The target is a DUF3127 domain-containing protein from Flavobacteriales.

Target sequence: MKNLEATGTIVRVLETEVRGENQFKTRKVHLKTEEEYPQTIELQFTQGNVTLLDGKKEGDKVKITYNLKGKEYTKDGNPLVFNTLQGWKIEKLA

Starting nanobody, numbered sequentially along the chain: QVQLVESGGGSVQAGGSLRLSCAASGYDDLDYSIAWFRQAPGKGDERVAVISIANGIPNYADSVKGRFTISQDNAKNTVYLQMNSLKPEDTALYYCASRDLSFPGEIYDNWGQGTQVTVSS

The two are predicted to dock like this:
Amino acid sequence: MKNLEATGTIVRVLETEVRGENQFKTRKVHLKTEEEYPQTIELQFTQGNVTLLDGKKEGDKVKITYNLKGKEYTKDGNPLVFNTLQGWKIEKLA
Amino acid sequence: QVQLVESGGGSVQAGGSLRLSCAASGYDDLDYSIAWFRQAPGKGDERVAVISIANGIPNYADSVKGRFTISQDNAKNTVYLQMNSLKPEDTALYYCASRDLSFPGEIYDNWGQGTQVTVSS
Repeated sequence: MKNLEATGTIVRVLETEVRGENQFKTRKVHLKTEEEYPQTIELQFTQGNVTLLDGKKEGDKVKITYNLKGKEYTKDGNPLVFNTLQGWKIEKLA
Repeated sequence: QVQLVESGGGSVQAGGSLRLSCAASGYDDLDYSIAWFRQAPGKGDERVAVISIANGIPNYADSVKGRFTISQDNAKNTVYLQMNSLKPEDTALYYCASRDLSFPGEIYDNWGQGTQVTVSS
């Protein structure tokens, strides 16, 4: 699912991680959603998009545009599903 | 749907060269890697080379360093394996596989059909 939007308040911005031999860059942000029953969600920004989180901090009200990605694979004969929220745009609202 | 299609296999004498191609389709971002694996008769799979599509960073198995080069052509969505100084022990079924780097773990979840490489002495 592409171009989804989440509005909320940043709880924390994690440090950029460089992962594995491919030197894959990812940076995670935790966002408390703006809704009747708030949820804390994790979004990742990847590769060059890690810089979009520069200057963002706890307490910032933002809108994040993201893709919902899922991956299915089999471990020991059992199906597993992993989900990630992959942000690619962030706008500070206040 | 993700698809990987190999080509370029064949027979060559020791010391010769071949270039394999892996045409990739069905990805909508660049957060993946393509690896070349080989399976020799009576042996398990060996990953010989991998390239990260977004940044172009390659990695090689020790058995092929200095002889094989993995590369990509962004315009054609194709990954190449240039195999030089081929040896009889390089004889194997070569196949490409892809991994989505935005998920943790070392899981290759899309696989090509393979192309045979035979190196005669």

All structures here are models, and all effects on binding are computed from them rather than measured.

Trial 1: What does N59P, in CDR2, do to the starting design?

Prediction: It is expected to be a far weaker binder and is dropped. The binder's Asn59 rests against target Glu21 and hydrogen-bonds to its backbone. Proline cannot donate that bond and may also distort the nanobody's backbone, but the variant has no reliable pose to confirm either explanation.

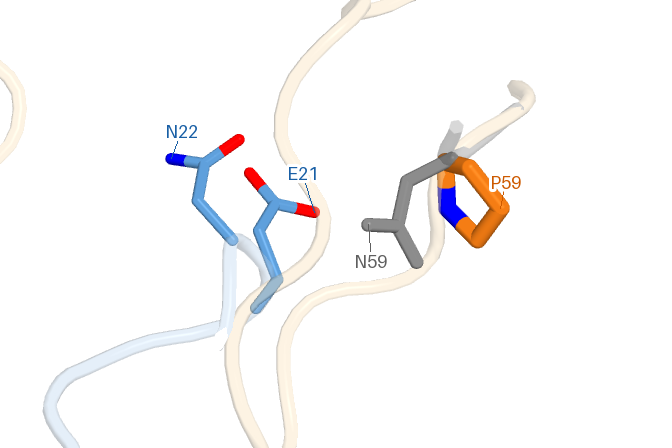
N59P is overlaid on the earlier pose near Glu21 and Asn22, with the old side chain gray, the new one orange and target residues blue. Dashes in these pictures mark polar contacts in a single prediction; the text follows the consensus of the predictions, so the two can differ.

Trial 2: How does S52L+F103R, in CDR2 and CDR3, compare with the starting design?

Prediction: It ranks far lower, with no dependable pose. In the starting binder, Ser52 touches target Asn22, while Phe103 lies across a patch including target Lys69, Gly70, Lys71, Phe82 and Thr84. Leucine may crowd the first site, and arginine would bring positive charge near two lysines. Either replacement could be responsible.

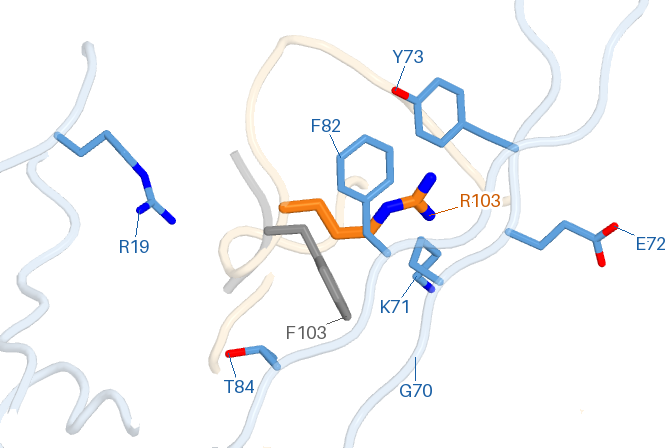
F103R is overlaid on the earlier pose near target Gly70, Lys71, Phe82 and Thr84.

Trial 3: What is the effect of L30N+I107E, in CDR1 and CDR3?

Prediction: The pair is predicted to improve binding and becomes the best design so far. Binder position 30 makes no lasting contact as either residue. At 107, isoleucine's packing against target Tyr73 gives way to a glutamate that grazes target Lys71. Elsewhere, the binder's Phe103 gains a backbone hydrogen bond to target Arg19, and its Glu106 is no longer near the like-charged target Glu21, although its Asp28 loses a salt bridge to target Lys2. These indirect changes may explain the gain.

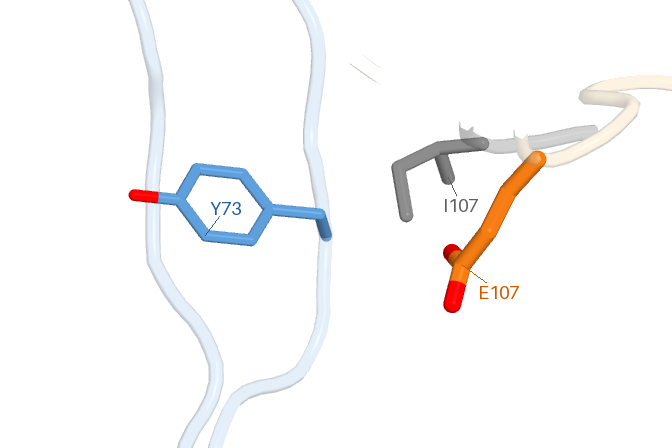
I107E is shown beside target Tyr73.

Trial 4: How does the best design so far respond to D28Y+D31P, both in CDR1?

Prediction: It ranks far lower, and its position on the target becomes uncertain. The binder's Asp28 only brushes target Met1, whereas Asp31 lies against target Phe24 and hydrogen-bonds to Thr46 and Gln86. Proline's side chain cannot make those bonds, so it is the likelier cause, though this is not tested alone.

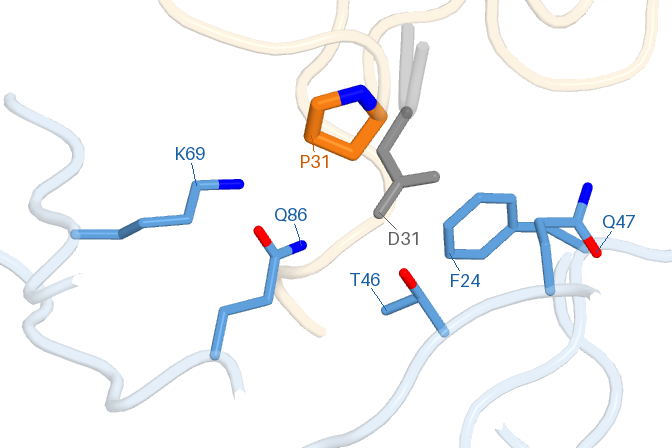
D31P is shown with target Phe24, Thr46 and Gln86.

Trial 5: What happens with L101H, in CDR3?

Prediction: This replacement is predicted to impair binding severely, leaving no trustworthy pose. The binder's Leu101 sits against target Asn22 and Phe24, with its backbone hydrogen-bonded to Arg19. Histidine's rigid ring may fit this space poorly.

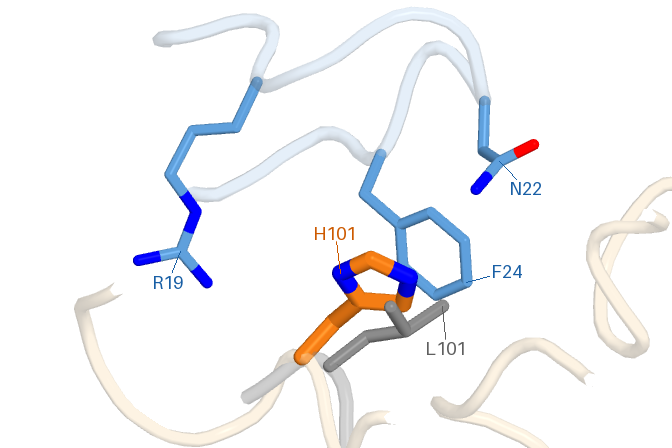
L101H is shown with target Arg19, Asn22 and Phe24.

Trial 6: Where does D28T, in CDR1, rank?

Prediction: It is about level with the best design so far and is not kept. Threonine makes fuller contact with target Met1 than aspartate does. The binder's Asp29 and Ser102 gain hydrogen bonds to target Gln86, while its Phe103 loses the one to target Arg19. Position 28 appears to contribute little.

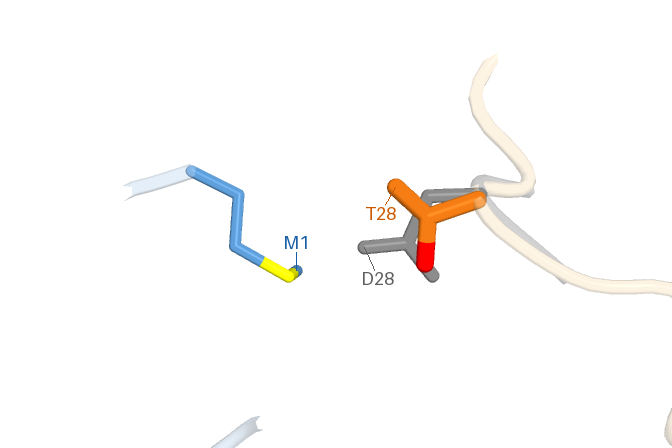
D28T is shown beside target Met1.

Trial 7: How does L101S+E107V, both in CDR3, fare?

Prediction: The variant is expected to be a much weaker binder, and no reliable pose emerges. Serine is probably too short to reproduce leucine's packing against target Asn22 and Phe24. Valine also removes a negative charge near target Lys71, so the loss cannot be assigned to one replacement.

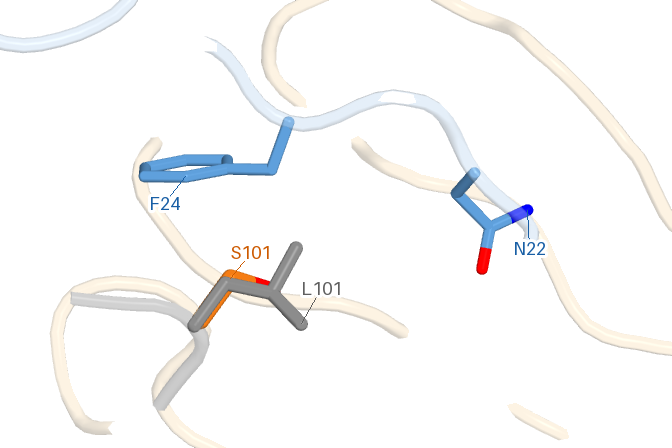
L101S is shown with target Asn22 and Phe24.

Trial 8: What does S33K+P104M, in CDR1 and CDR3, do?

Prediction: It ranks lower. The binder's Lys33 forms a salt bridge with target Glu21, where serine only skimmed Asn22. However, Met104 lies against target Arg19 instead of proline's partner, Phe82. The binder's Asn59 also loses its hydrogen bond to target Glu21, and its Arg99 comes near the like-charged target Lys71. The new salt bridge apparently does not offset these changes.

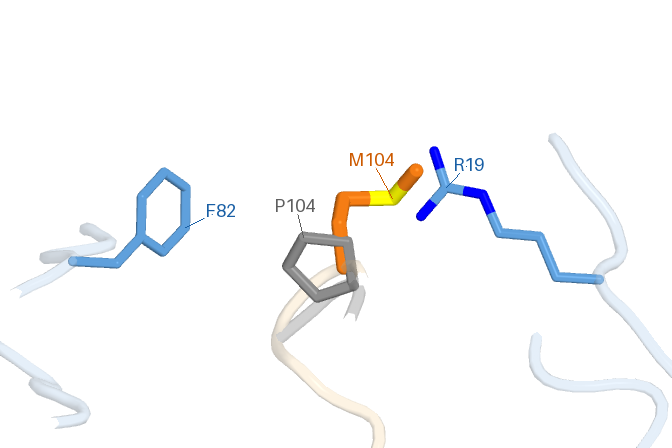
P104M is shown with target Arg19 and Phe82.

Trial 9: What is the result of S102Y+D109K, both in CDR3?

Prediction: Binding is expected to stay about the same, and the pair is not kept. The binder's Ser102 hydrogen-bonds to target Gln44 and Lys69. Tyrosine instead spreads over those residues, Thr46, Thr84 and Gln86, and bonds to Arg19 and Thr84. Meanwhile, Lys109 turns a salt bridge with target Lys71 into a meeting of like charges. The binder's Asp100 loses its salt bridge to target Lys69, while its Arg99 gains one to target Glu21. Gains and losses may cancel.

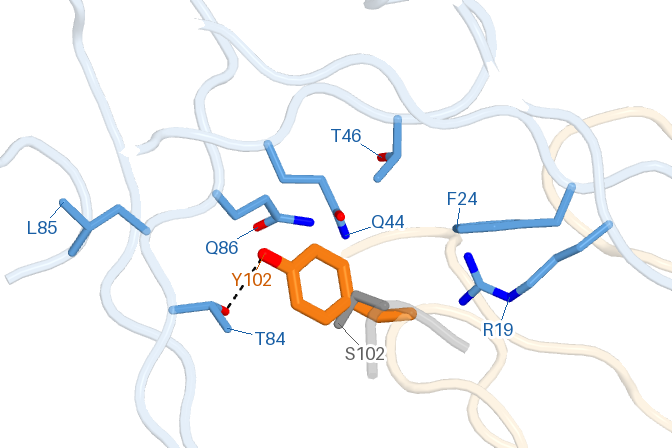
S102Y is shown with target Arg19, Gln44, Thr46, Thr84 and Gln86.

Trial 10: How does N59D+D109Y, in CDR2 and CDR3, compare?

Prediction: It is predicted to impair binding. The binder's Asp59 still touches target Glu21, but it cannot donate asparagine's hydrogen bond and brings one acid against another. Tyr109 rests on target Tyr73, giving up the salt bridge to Lys71. Since trial 9 loses that bridge without an overall penalty, position 59 is a reasonable suspect, though unproven.

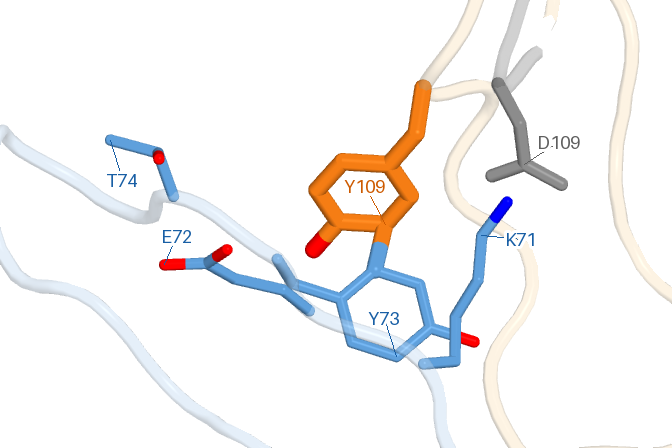
D109Y is shown with target Lys71 and Tyr73.

Trial 11: What effect does D28I+F103L, in CDR1 and CDR3, have?

Prediction: The ranking is essentially unchanged, so neither replacement is carried forward. The binder's Ile28 has no persistent contact. Leu103 keeps phenylalanine's packing against target Lys69, Gly70, Lys71 and Phe82, but loses Thr84 and the backbone bond to Arg19. New polar contacts, including a salt bridge from binder Asp31 to target Lys69, may compensate. This patch seems to accept a hydrophobic side chain without a ring.

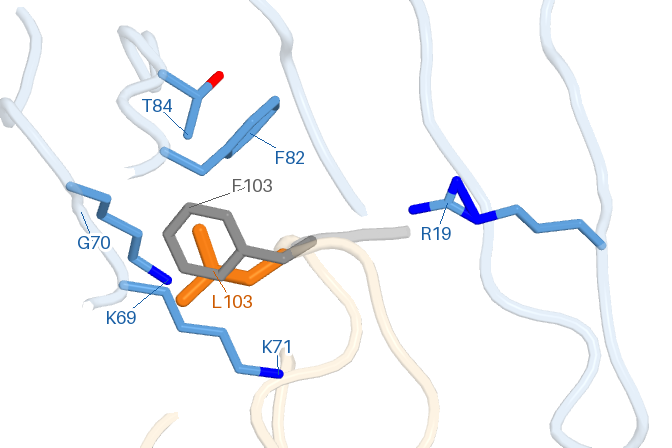
F103L is shown with target Lys69, Gly70, Lys71, Phe82 and Thr84.

Trial 12: What happens with A54S+G105V, in CDR2 and CDR3?

Prediction: The variant is expected to be a stronger binder and becomes the best design so far. The binder's Ser54 keeps alanine's contact with target Gln47 and adds a hydrogen bond to it. Val105 packs against target Lys71, Tyr73 and Phe82, where glycine made no steady contact. Aromatic rings and lysine's hydrocarbon stem are natural partners for valine. The backbones of binder Ser102 and Glu107 also gain bonds to target Arg19 and Lys71, respectively. Both replacements plausibly help.

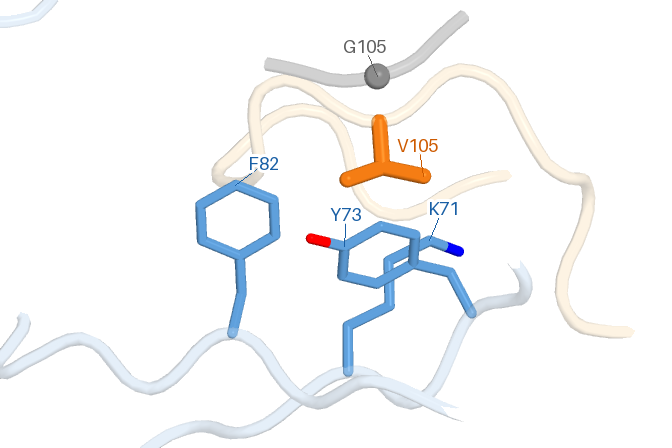
G105V is shown with target Lys71, Tyr73 and Phe82.

Trial 13: Where does I57A+P104K, in CDR2 and CDR3, rank?

Prediction: It ranks lower than the best design so far. Shortening binder Ile57 removes its packing against target Gln23, leaving a faint contact with Asn22. Lys104 gives up proline's contact with target Phe82 and forms a salt bridge with Glu17, but also approaches the target's Lys28. Both backbone bonds gained in trial 12 disappear, suggesting that proline helps hold CDR3 in shape.

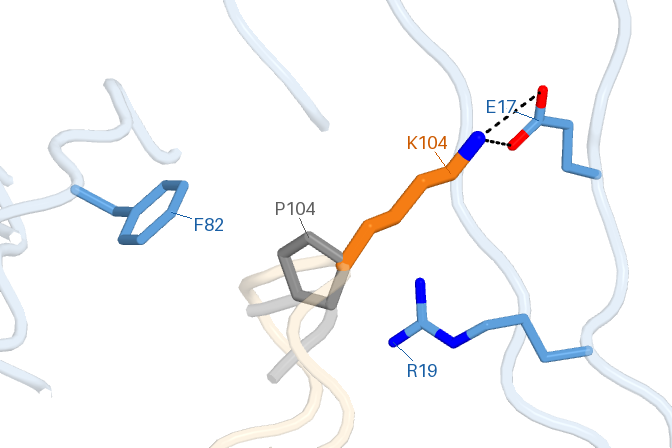
P104K is shown with target Glu17, Arg19 and Phe82.

Trial 14: What does L101Q, in CDR3, do?

Prediction: It is predicted to improve binding and is carried forward. Glutamine keeps the backbone bond to target Arg19 and the packing on Phe24, though not leucine's packing on Asn22. The binder's Asp31 gains contact with target Thr46 and a salt bridge to Lys69, and its Asn55 bonds to the backbone of target Gln23. Polarity alone cannot explain this, given the histidine and serine variants. Glutamine may suit this partly polar site because it also has reach and flexibility.

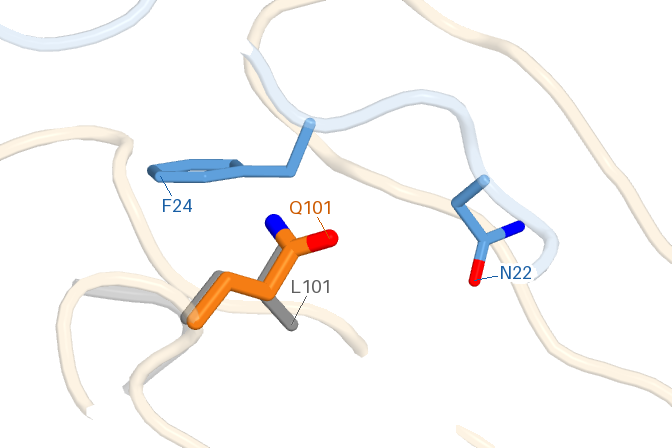
L101Q is shown with target Asn22 and Phe24.

Trial 15: How does N55D, in CDR2, fare?

Prediction: The variant is expected to be a weaker binder and is set aside. The binder's Asn55 hydrogen-bonds to the backbone of target Asn22 and Gln23, whereas aspartate bonds to Gln47 instead. The two side chains are similar in shape, so the loop probably needs the amide's ability to donate hydrogen bonds. The contacts that binder Asp31 gained in trial 14 also vanish.

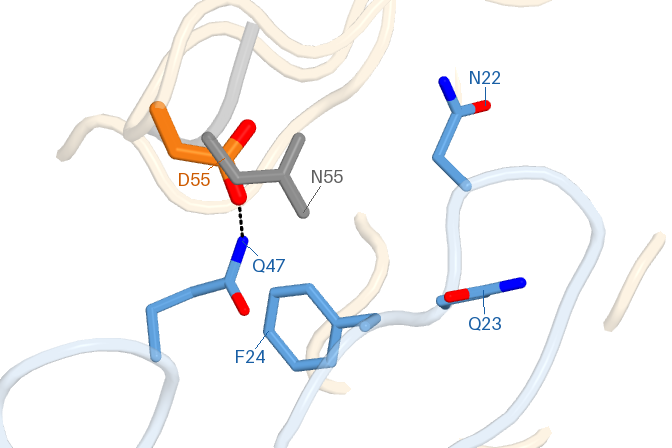
N55D is shown with target Asn22, Gln23 and Gln47.

Trial 16: What is the effect of S33A+V50I, in CDR1 and CDR2?

Prediction: The pair ranks higher and becomes the best design so far. Binder position 33 has no steady contact before or after. Ile50 packs against target Glu21, which valine only grazed, so its extra carbon may fill a small gap. The binder's Gln101 gains a hydrogen bond to target Asn22, while its Asp31 loses the salt bridge to target Lys69. The two replacements' shares remain unknown.

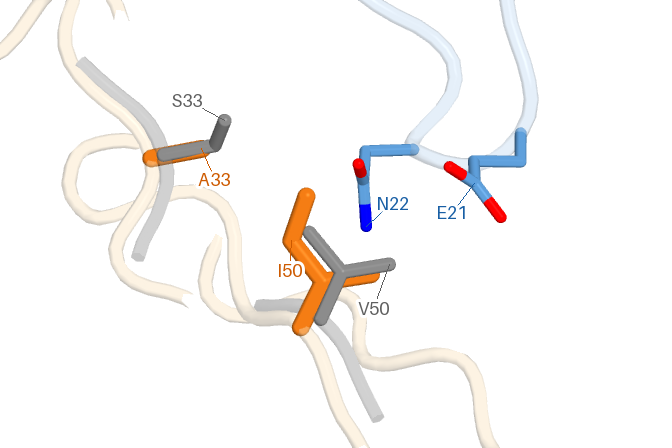
V50I+S33A is shown with target Glu21 and Asn22.

Trial 17: How does I50A+P104G, in CDR2 and CDR3, compare?

Prediction: It is predicted to impair binding greatly and is dropped. The binder's Ala50 gains a backbone bond to target Asn22 but loses isoleucine's packing on Glu21. Gly104 leaves target Phe82 and only skims Arg19. Binder Gln101 and Ser102 lose hydrogen bonds to target Asn22 and Arg19, respectively. Reduced packing and a looser CDR3 could both contribute.

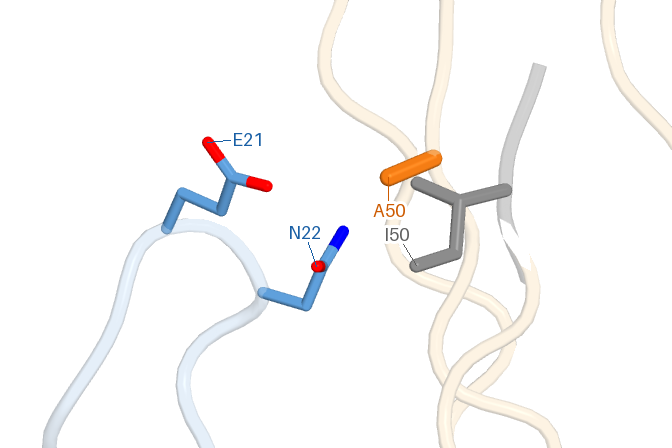
I50A is shown with target Glu21 and Asn22.

The best design overall comes from trial 16. It carries L30N+S33A+V50I+A54S+L101Q+G105V+I107E, has a confidently modelled interface and is expected to be a far stronger binder than the starting design.

Final sequence: QVQLVESGGGSVQAGGSLRLSCAASGYDDNDYAIAWFRQAPGKGDERVAIISISNGIPNYADSVKGRFTISQDNAKNTVYLQMNSLKPEDTALYYCASRDQSFPVEEYDNWGQGTQVTVSS

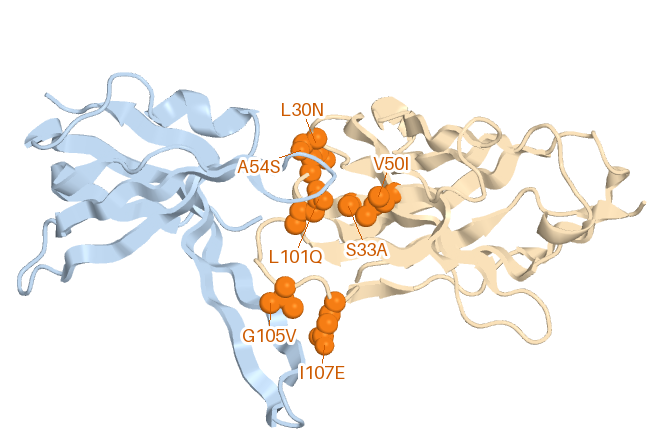
The final complex shows the target in pale blue, the binder in pale orange and the changed side chains as orange spheres.

The predictions favor a binder that grips two areas. Around the target's Glu21 to Phe24 and nearby Gln47, they favor close packing combined with hydrogen bonding: isoleucine at binder positions 50 and 57, serine at 52 and 54, asparagine at 55 and 59, and glutamine at 101. On the target's strands around Lys71, Tyr73 and Phe82, they favor phenylalanine or leucine at binder position 103, proline at 104 and valine at 105. Binder Asp31 hydrogen-bonds to target Thr46 and Gln86, and acidic binder residues at 29, 100 and 109 pair with target Lys69 and Lys71, though the bridges from 100 and 109 can be traded for other contacts. Binder position 28 looks tolerant.

The predictions disfavor proline at binder position 59, aspartate at 55 and histidine at 101, each tested alone. Evidence from paired replacements also argues against proline at 31, aspartate at 59, serine at 101, arginine at 103, shortening 50 or 57, and replacing Pro104, even when the replacement forms a new salt bridge.